# Side-chain preferences of an antibody Fv against a Simiduia dehydrogenase

The target was a dehydrogenase from Simiduia, or possibly one domain of it: MSQPTTYLQHHIALINELISVAEKLLAMNTLREPQQEALYEQLQQLAKADADEDFYVLGQSILVKIVAAWPQLTPNISRDLFWFFGGDCLQYMPDEEIANYQALDEARHVADSADQPFDIATEKAKIFGLH

The starting design was an antibody Fv: VH: EVQLVESGGGLVQPGGSLRLSCAASGFSLSLYNVSWVRQAPGKGLEWVSVIYLKEPNLYADSVKGRFTISRHNSKNTLYLQMNSLRAEDTAVYYCARLYRNQHVWGQGTTVTVSS VL: DIVMTQSPSFLSASVGDRVTITCRASQGFYSIFAWYQQKPGKAPKLLIYADTTLQSGVPSRFSGSGSGTEFTLTISSLQPEDFATYYCQQSNGYSPRTFGQGTKLEIK

The predicted pose of the binder on its target:
């Protein structure tokens, strides 16, 4: 078993997956969409940024604007990213989903405090009741 | 069905205290960011304070150190404790859930600070 | 704090006119803008969110535009029911939401 992916690494990977989908959508589009092209460039810069305070402000702003202005990309935004960036992204999350992510954060905090490994995928399946 | 209802407004002398309440129904207060916004007579809207899910509570500079936002999850109620009140705090105070495009405002409660 | 400046503060116009209200933030390339309408004795009503997106149920004569620190609300053909005060509002998702000082629109 490889070393666990960190919480930050997990979300950077999800950003890069979103970038890949955005590239495909732009390549398939016969019309120039300047706002969508600008959002794509901002996503690329987000994936390269240091994870400081501005990173989270930028990330939540990008995602909110994608939901508003880029409907073809929106379904490909991981729900983990909405919770991770927080801020105005939380407006897109139903109450049950917010409660599930709050429980996941508590489980991660408990594991971290006990110096125990935290497998995001396993704990999500358990807490979210994926059937 | 989603509602916010403010109460606790009234007339108070400068330097006095009041506690505003905002009862939420139709949703769990613990799952949303919720704000206090005020409007002085004949003036514009002024954000006062917010209680966040994931972030520290924040206050407008004009009220820092004097006002405290809090909530009681089992009562599904938001509070604004206002101390050291000044004439410029006179306003209609709204609680508001301003996230998601389903914005919810209360009817407002009036605070008058006058000697 | 981000200072929000609306222009004009007061506007008088006739039914059928095209009116434009501008809002400028002192900073905030990451900010997300909204526009509200408030009629006397009523709580504010959301018109535009996420910079340019029209809220459901709002007439299509309302539109938002802009980028960076300057945003504009346009009413393409003013109606009698559009008499109100209009506020812009910004958020970066983390710091306090701030409102512009308002624009009172009177219809001649």
């Amino acid at each position: 078993m490889s070393q666990p992916t960190t919480y930050l690494q997990h979300h950077i990977a999800l950003i890069n997956e979103l970038i890949s989908v955005a590239e495909k959508l732009l390549a398939m589009n016969t019309l120039r969409e300047p706002q969508q092209e600008a959002l794509y460039e901002q996503l690329q810069q987000l994936a390269k940024a240091d994870a400081d305070e501005d990173f989270y402000v930028l990330g939540q702003s990008i995602l909110v604007k994608i939901v508003a202005a880029w409907p073809q990309l929106t379904p490909n935004i991981s729900r983990d990213l909405f919770w991770f960036f927080g801020g105005d992204c939380l407006q897109y999350m139903p109450d049950e989903e917010i409660a599930n992510y709050q429980a996941l954060d508590e489980a991660r905090h408990v594991a971290d405090s006990a110096d125990q490994p935290f497998d995001i995928a396993t704990e999500k399946a358990k807490i979210f009741g994926l059937h | 069905e989603v509602q916010l209802v403010e109460s606790g407004g009234g007339l108070v002398q400068p330097g006095g205290s009041l506690r505003l309440s905002c009862a939420a129904s139709g949703f769990s207060l613990s799952l949303y960011n919720v704000s206090w916004v005020r409007q002085a007579p004949g003036k514009g809207l002024e954000w006062v304070s917010v209680i966040y899910l994931k972030e520290p509570n924040l206050y407008a500079d004009s009220v820092k150190g004097r006002f405290t936002i809090s909530r009681h999850n089992s009562k599904n109620t938001l509070y604004l404790q206002m101390n050291s009140l000044r004439a410029e705090d006179t306003a209609v105070y709204y609680c508001a859930r301003l996230y998601r495009n389903q914005h919810v405002w209360g009817q407002g409660t009036t605070v008058t600070v006058s000697s | 704090d981000i200072v929000m400046t609306q222009s004009p503060s007061f506007l008088s116009a006739s039914v059928g006119d095209r009116v434009t209200i501008t809002c400028r933030a002192s900073q905030g390339f990451y900010s997300i803008f909204a526009w509200y309408q408030q009629k006397p004795g009523k709580a504010p009503k959301l018109l535009i969110y996420a910079d340019t997106t029209l809220q459901s149920g709002v007439p299509s004569r309302f539109s938002g535009s802009g980028s960076g620190t300057e945003f504009t609300l346009t009413i393409s053909s003013l109606q009698p029911e559009d008499f109100a005060t209009y506020y812009c509002q910004q958020s970066n998702g983390y710091s306090p939401r701030t409102f512009g000082q308002g624009t009172k629109l009177e219809i001649k």

The site was largely helical. VL lay along target residues Y56 to K65, VH covered W83 to I98, and the chains met at the acidic D88. All structures and changes in binding came from computation, not experiment. Numbering is sequential along each chain; binder residues are marked VH or VL, and unmarked residues belong to the target.

## CDR-H1 and CDR-L3

The first mutant, VH F27Y, added a hydroxyl to a ring with no steady target contact. It was predicted to be damaging, and the starting design was kept. The mutant could not be placed reliably, and the contacts offered no explanation.

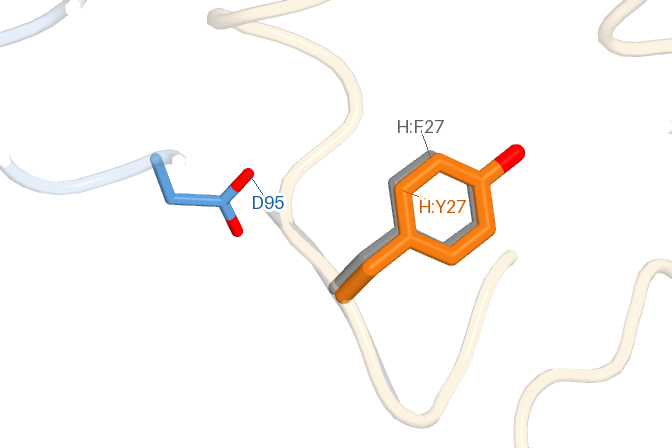
VH F27Y near target D95, with the old side chain gray, the new one orange and the target blue. The close-ups each come from a single predicted structure, whose polar contacts are dashed; the text follows the consensus of the predictions, so the two can differ.

VH L29S was combined with VL Y94R. The leucine had no lasting contact, while the tyrosine rested against Y56 and V57 and hydrogen-bonded to the F85 backbone. The predicted effect was positive, making this the best design so far. VH S29 remained unengaged, whereas VL R94 lay against V57 and formed a salt bridge with D54. A cation probably suited this acidic edge, although neither mutation was tested alone.

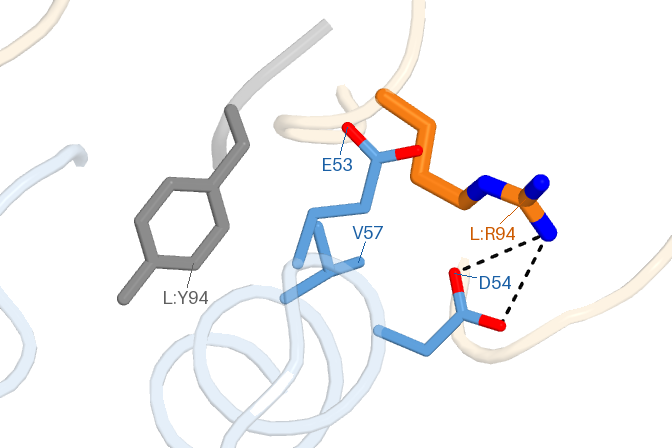
VL Y94R with target E53, D54 and V57.

## CDR-H2 and CDR-L1

VH L53G/E55F came with VL Y30M. VH L53 had leaned on W83 and L90, and VH E55 had bonded to the G87 backbone. VL Y30 had touched Q42 and L58, hydrogen-bonding to Q45 and, through its backbone, to S61. The combination was predicted to be severely damaging and was dropped. No dependable binding mode emerged, perhaps because both chains gave up useful side chains.

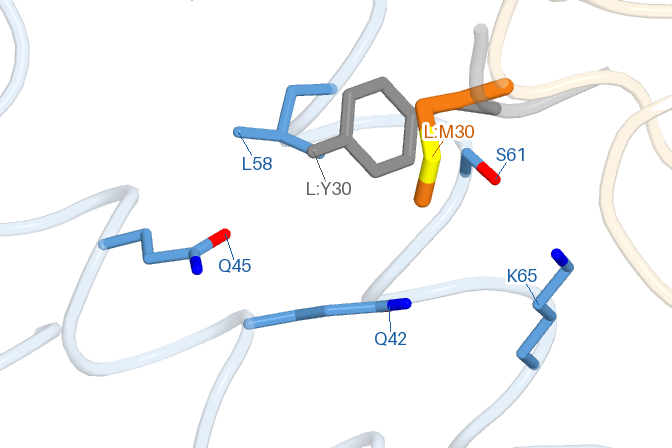
VL Y30M with target Q42, Q45, L58 and S61.

VH L31N/L53F replaced one leucine lying against D95 and another against W83 and L90. Its predicted effect was strongly negative, and both leucines stayed. The complex was too uncertain to interpret; phenylalanine may have fitted the hydrophobic patch poorly, but the asparagine could equally have been responsible.

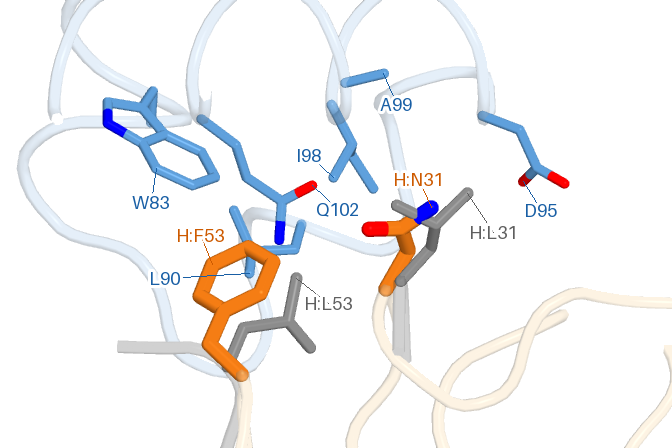
VH L31N/L53F with target W83, L90, D95 and I98.

VL Y30F removed only the hydroxyl from the tyrosine that contacted Q42, Q45, L58 and S61. This was predicted to be highly damaging, so tyrosine was retained. No reliable arrangement was found. Losing the Q45 hydrogen bond was a plausible but incomplete explanation, since the starting design also lacked that bond.

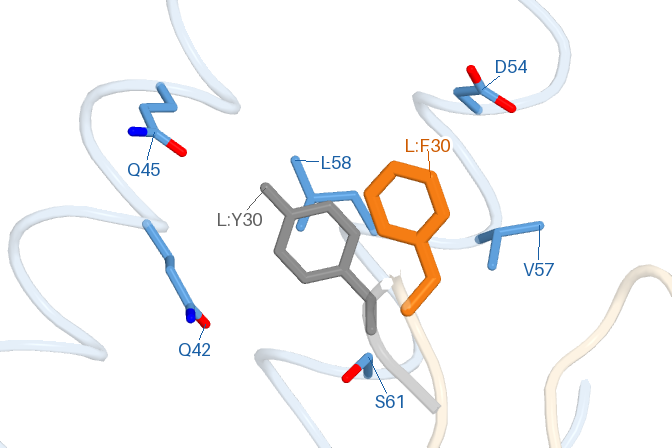
VL Y30F with target Q42, Q45, V57 and L58.

## Around D88, Q91 and D95

VL S91K put a long cation in place of a serine that grazed D88. The predicted effect was negative, and the mutation was discarded. With the mutant's position unresolved, no salt bridge could be established. Lysine may have been too large, despite its complementary charge.

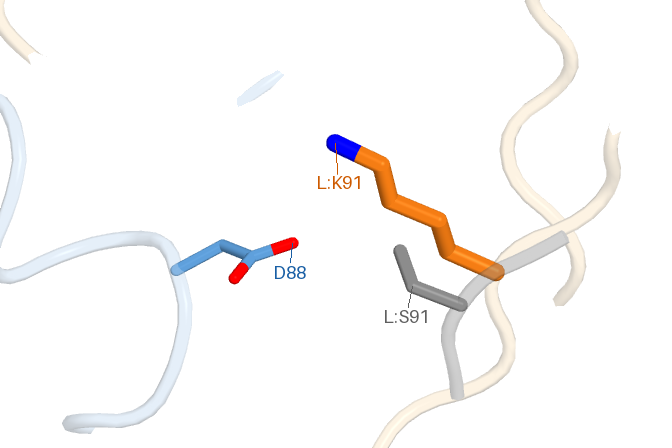
VL S91K beside target D88.

In VH S28T/Y32F/R100Q, the old serine had no stable contact, and the tyrosine had hydrogen-bonded to D95. The arginine had lain against Q91 and Y92, with its backbone bonded to Q91. Predicted to be highly advantageous, this became the best design so far. VH Q100 kept the backbone bond, VH T28 brushed D95, and VH F32 had no steady partner. VH S30 now bonded to D95 through backbone and side chain, while VH L31 left D95 and VH K54 lost a bond to the F84 backbone. A rearranged hold on D95 may have helped, but no single mutation could be credited.

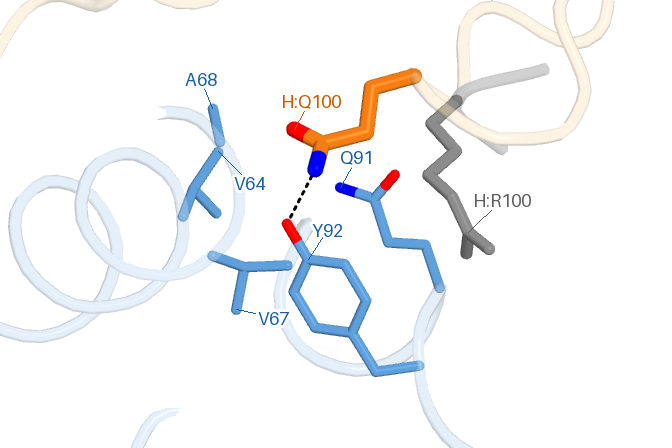
VH R100Q with target V64, A68, Q91 and Y92.

VH E55Q/N101D/Q102K altered, respectively, a residue bonded to the G87 backbone, one skimming Q91 and one without steady contact. It was predicted to be tolerated, with essentially no change, and was not adopted. VH Q55 kept the G87 bond and added one to Q60, while the other sites behaved as before. VH F32 reached L90 and I98, and VH Q100 reached V64, but VH S30 lost its side-chain bond to D95. Gains and losses possibly cancelled.

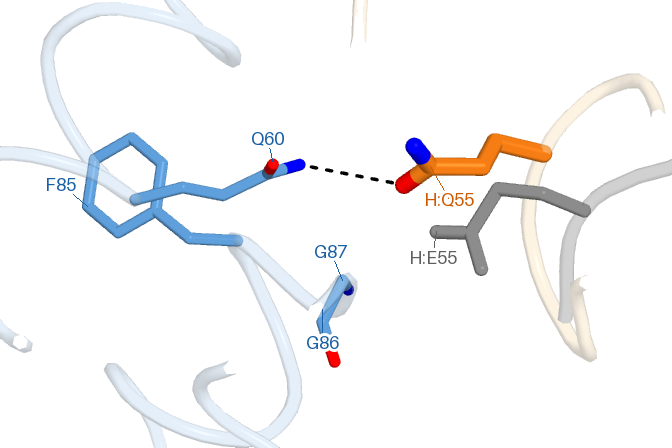
VH E55Q with target Q60, F85, G86 and G87.

## The S61–A68 helix and the CDR3 loops

VL S31N/I32V/Y49R changed a serine whose backbone bonded to K65, an isoleucine against S61 and V64, and a framework tyrosine against A68. The mutant was predicted to be damaging and was set aside. The backbone bond survived and VL R94 regained its D54 salt bridge, but VL V32 traded V64 for K65, and VL R49 scarcely reached A68. Thinner hydrophobic coverage of the helix was a likely cost.

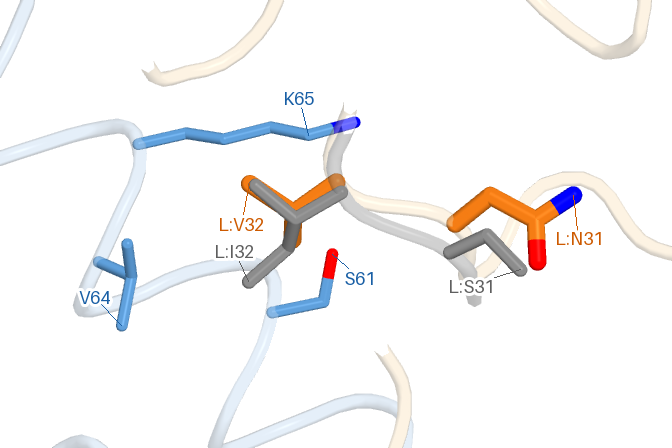
VL S31N/I32V with target S61, V64 and K65.

VH Y99R and VL S91D replaced a tyrosine resting on Q91 and the serine beside D88. Their predicted effect was strongly negative, and neither was kept. VH R99 only grazed D88, while VL D91 brought a negative charge close to it. Repulsion and the missing ring probably outweighed new contacts from VH F32 to L90 and I98 and from VH N33 to D88.

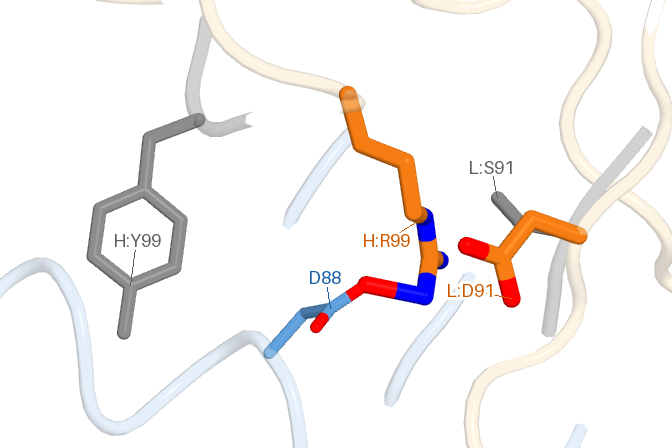
VH Y99R and VL S91D around target D88.

VH Y99N/Q100W changed residues that both contacted Q91, and the accompanying VL R97T removed an arginine salt-bridged to D88. This set was predicted to be severely damaging and was rejected. Its geometry remained uncertain, although threonine could not replace the charge pairing, which may have contributed.

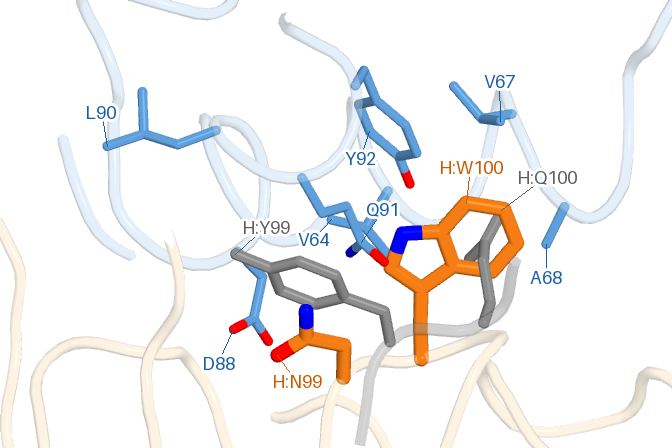
VH Y99N/Q100W with target V64, D88, Q91 and Y92.

## The CDR1 loops and CDR-L3

VH S29L/F32Y and VL R94Y restored starting residues. VH S29 had brushed D95, VH F32 had no regular partner, and VL R94 had lightly touched E53, Y56, V57 and Q60. The predicted effect was negative, so the reversions were dropped. VH Y32 bonded to D95 again, and VL Y94 settled against Y56, V57, Q60 and G87. However, VH S30 lost its bonds to D95 and VH E55 its bond to G87, which may have mattered more than the added contacts.

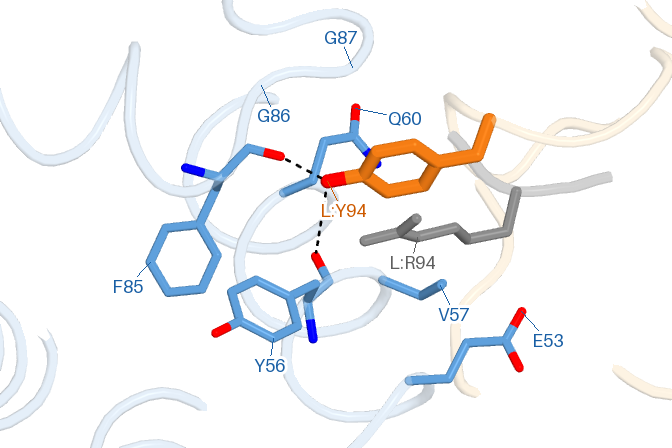
VL R94Y with target E53, Y56, V57, Q60 and F85.

VH N33K was joined by VL Y30L/S31N. VH N33 had skimmed G87 and D88, VL Y30 had contacted V57 and bonded through its backbone to S61, and the VL S31 backbone had bonded to K65. The mutant was predicted to be very damaging and went no further. VH K33 formed a salt bridge with D88, VL N31 kept the K65 bond, and VL L30 touched V57 and L58. The S61 bond disappeared, as did the VH S30 backbone bond to D95. The result again suggested a need for VL Y30, without isolating it.

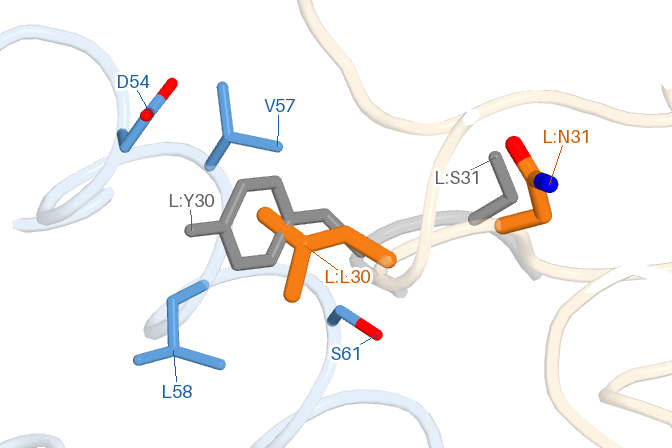
VL Y30L/S31N with target D54, V57, L58 and S61.

VL S95T added a methyl group to a residue lacking steady target contact. It was predicted to be advantageous and became the best design so far. The threonine also stayed unengaged, but hydrogen bonds appeared between VH N101 and the Q91 backbone and between the VL N92 backbone and Q60. The benefit was presumably indirect, perhaps through a steadier loop.

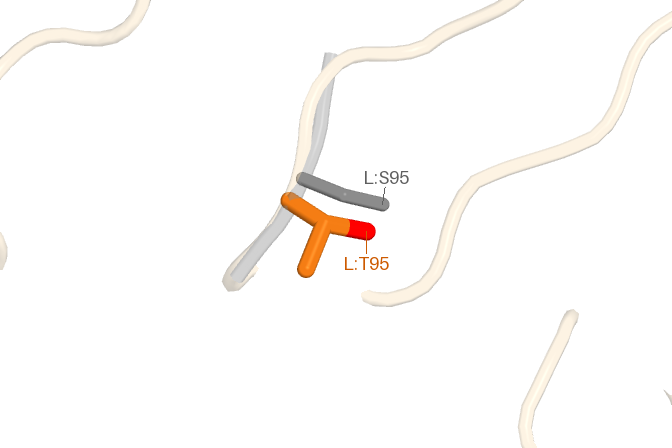
VL S95T, with no target residue close enough to be drawn.

VL I32F enlarged the side chain lying against S61 and V64. The predicted effect was negative, and isoleucine stayed. Phenylalanine kept those contacts and extended to K65 and D88, where its bulk may have disturbed the neighbouring salt bridges.

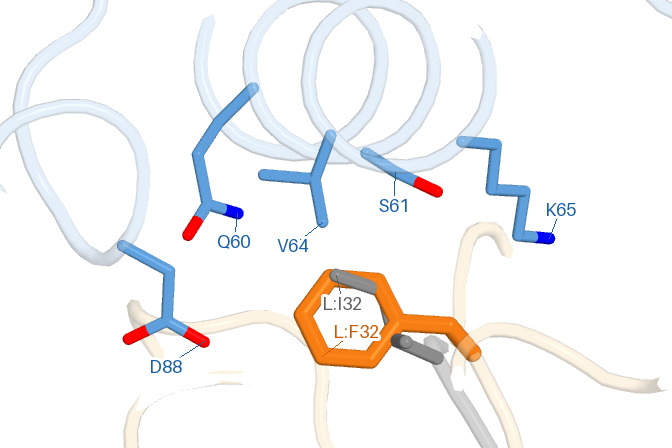
VL I32F with target S61, V64, K65 and D88.

## The whole interface

The best design overall carried VH S28T/L29S/Y32F/R100Q and VL Y94R/S95T: VH: EVQLVESGGGLVQPGGSLRLSCAASGFTSSLFNVSWVRQAPGKGLEWVSVIYLKEPNLYADSVKGRFTISRHNSKNTLYLQMNSLRAEDTAVYYCARLYQNQHVWGQGTTVTVSS VL: DIVMTQSPSFLSASVGDRVTITCRASQGFYSIFAWYQQKPGKAPKLLIYADTTLQSGVPSRFSGSGSGTEFTLTISSLQPEDFATYYCQQSNGRTPRTFGQGTKLEIK

Its interface was modelled with confidence, and the predicted effect relative to the start was strongly positive.

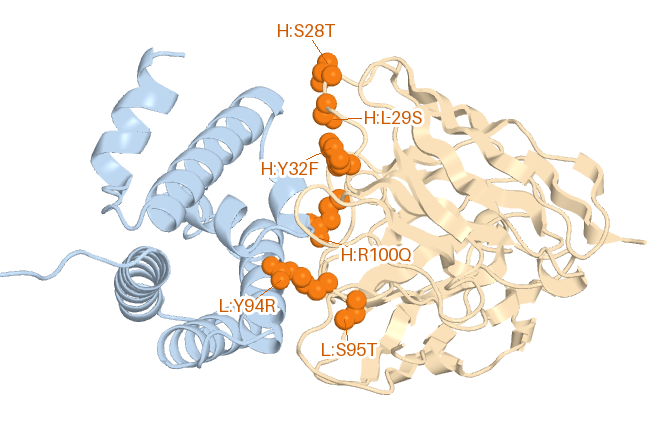
The final complex, with the target pale blue, the binder pale orange and the mutated side chains as orange spheres.

On the VL side, the predictions favored tyrosine at VL 30 against V57 and L58, and a medium-sized aliphatic residue, isoleucine, at VL 32 against S61 and V64. They also favored threonine at VL 95. Complementary charges paired VL D51 with K65, VL R97 with D88, and VL R94 with E53 or D54.

On the VH side, the favored design set hydrophobic VH L53 against W83 and L90, aromatic VH Y99 against Q91, and small, polar VH S30 against D95. VH Q100 and VH N101 hydrogen-bonded to Q91. Support for these residues came from modelled contacts and combined mutations only.

The predictions argued against replacing VL Y30, even with phenylalanine, enlarging VL I32, hydroxylating VH F27, or placing either charge at VL 91. Added contacts alone did not reliably improve predicted binding, particularly when existing hydrogen bonds were lost in exchange.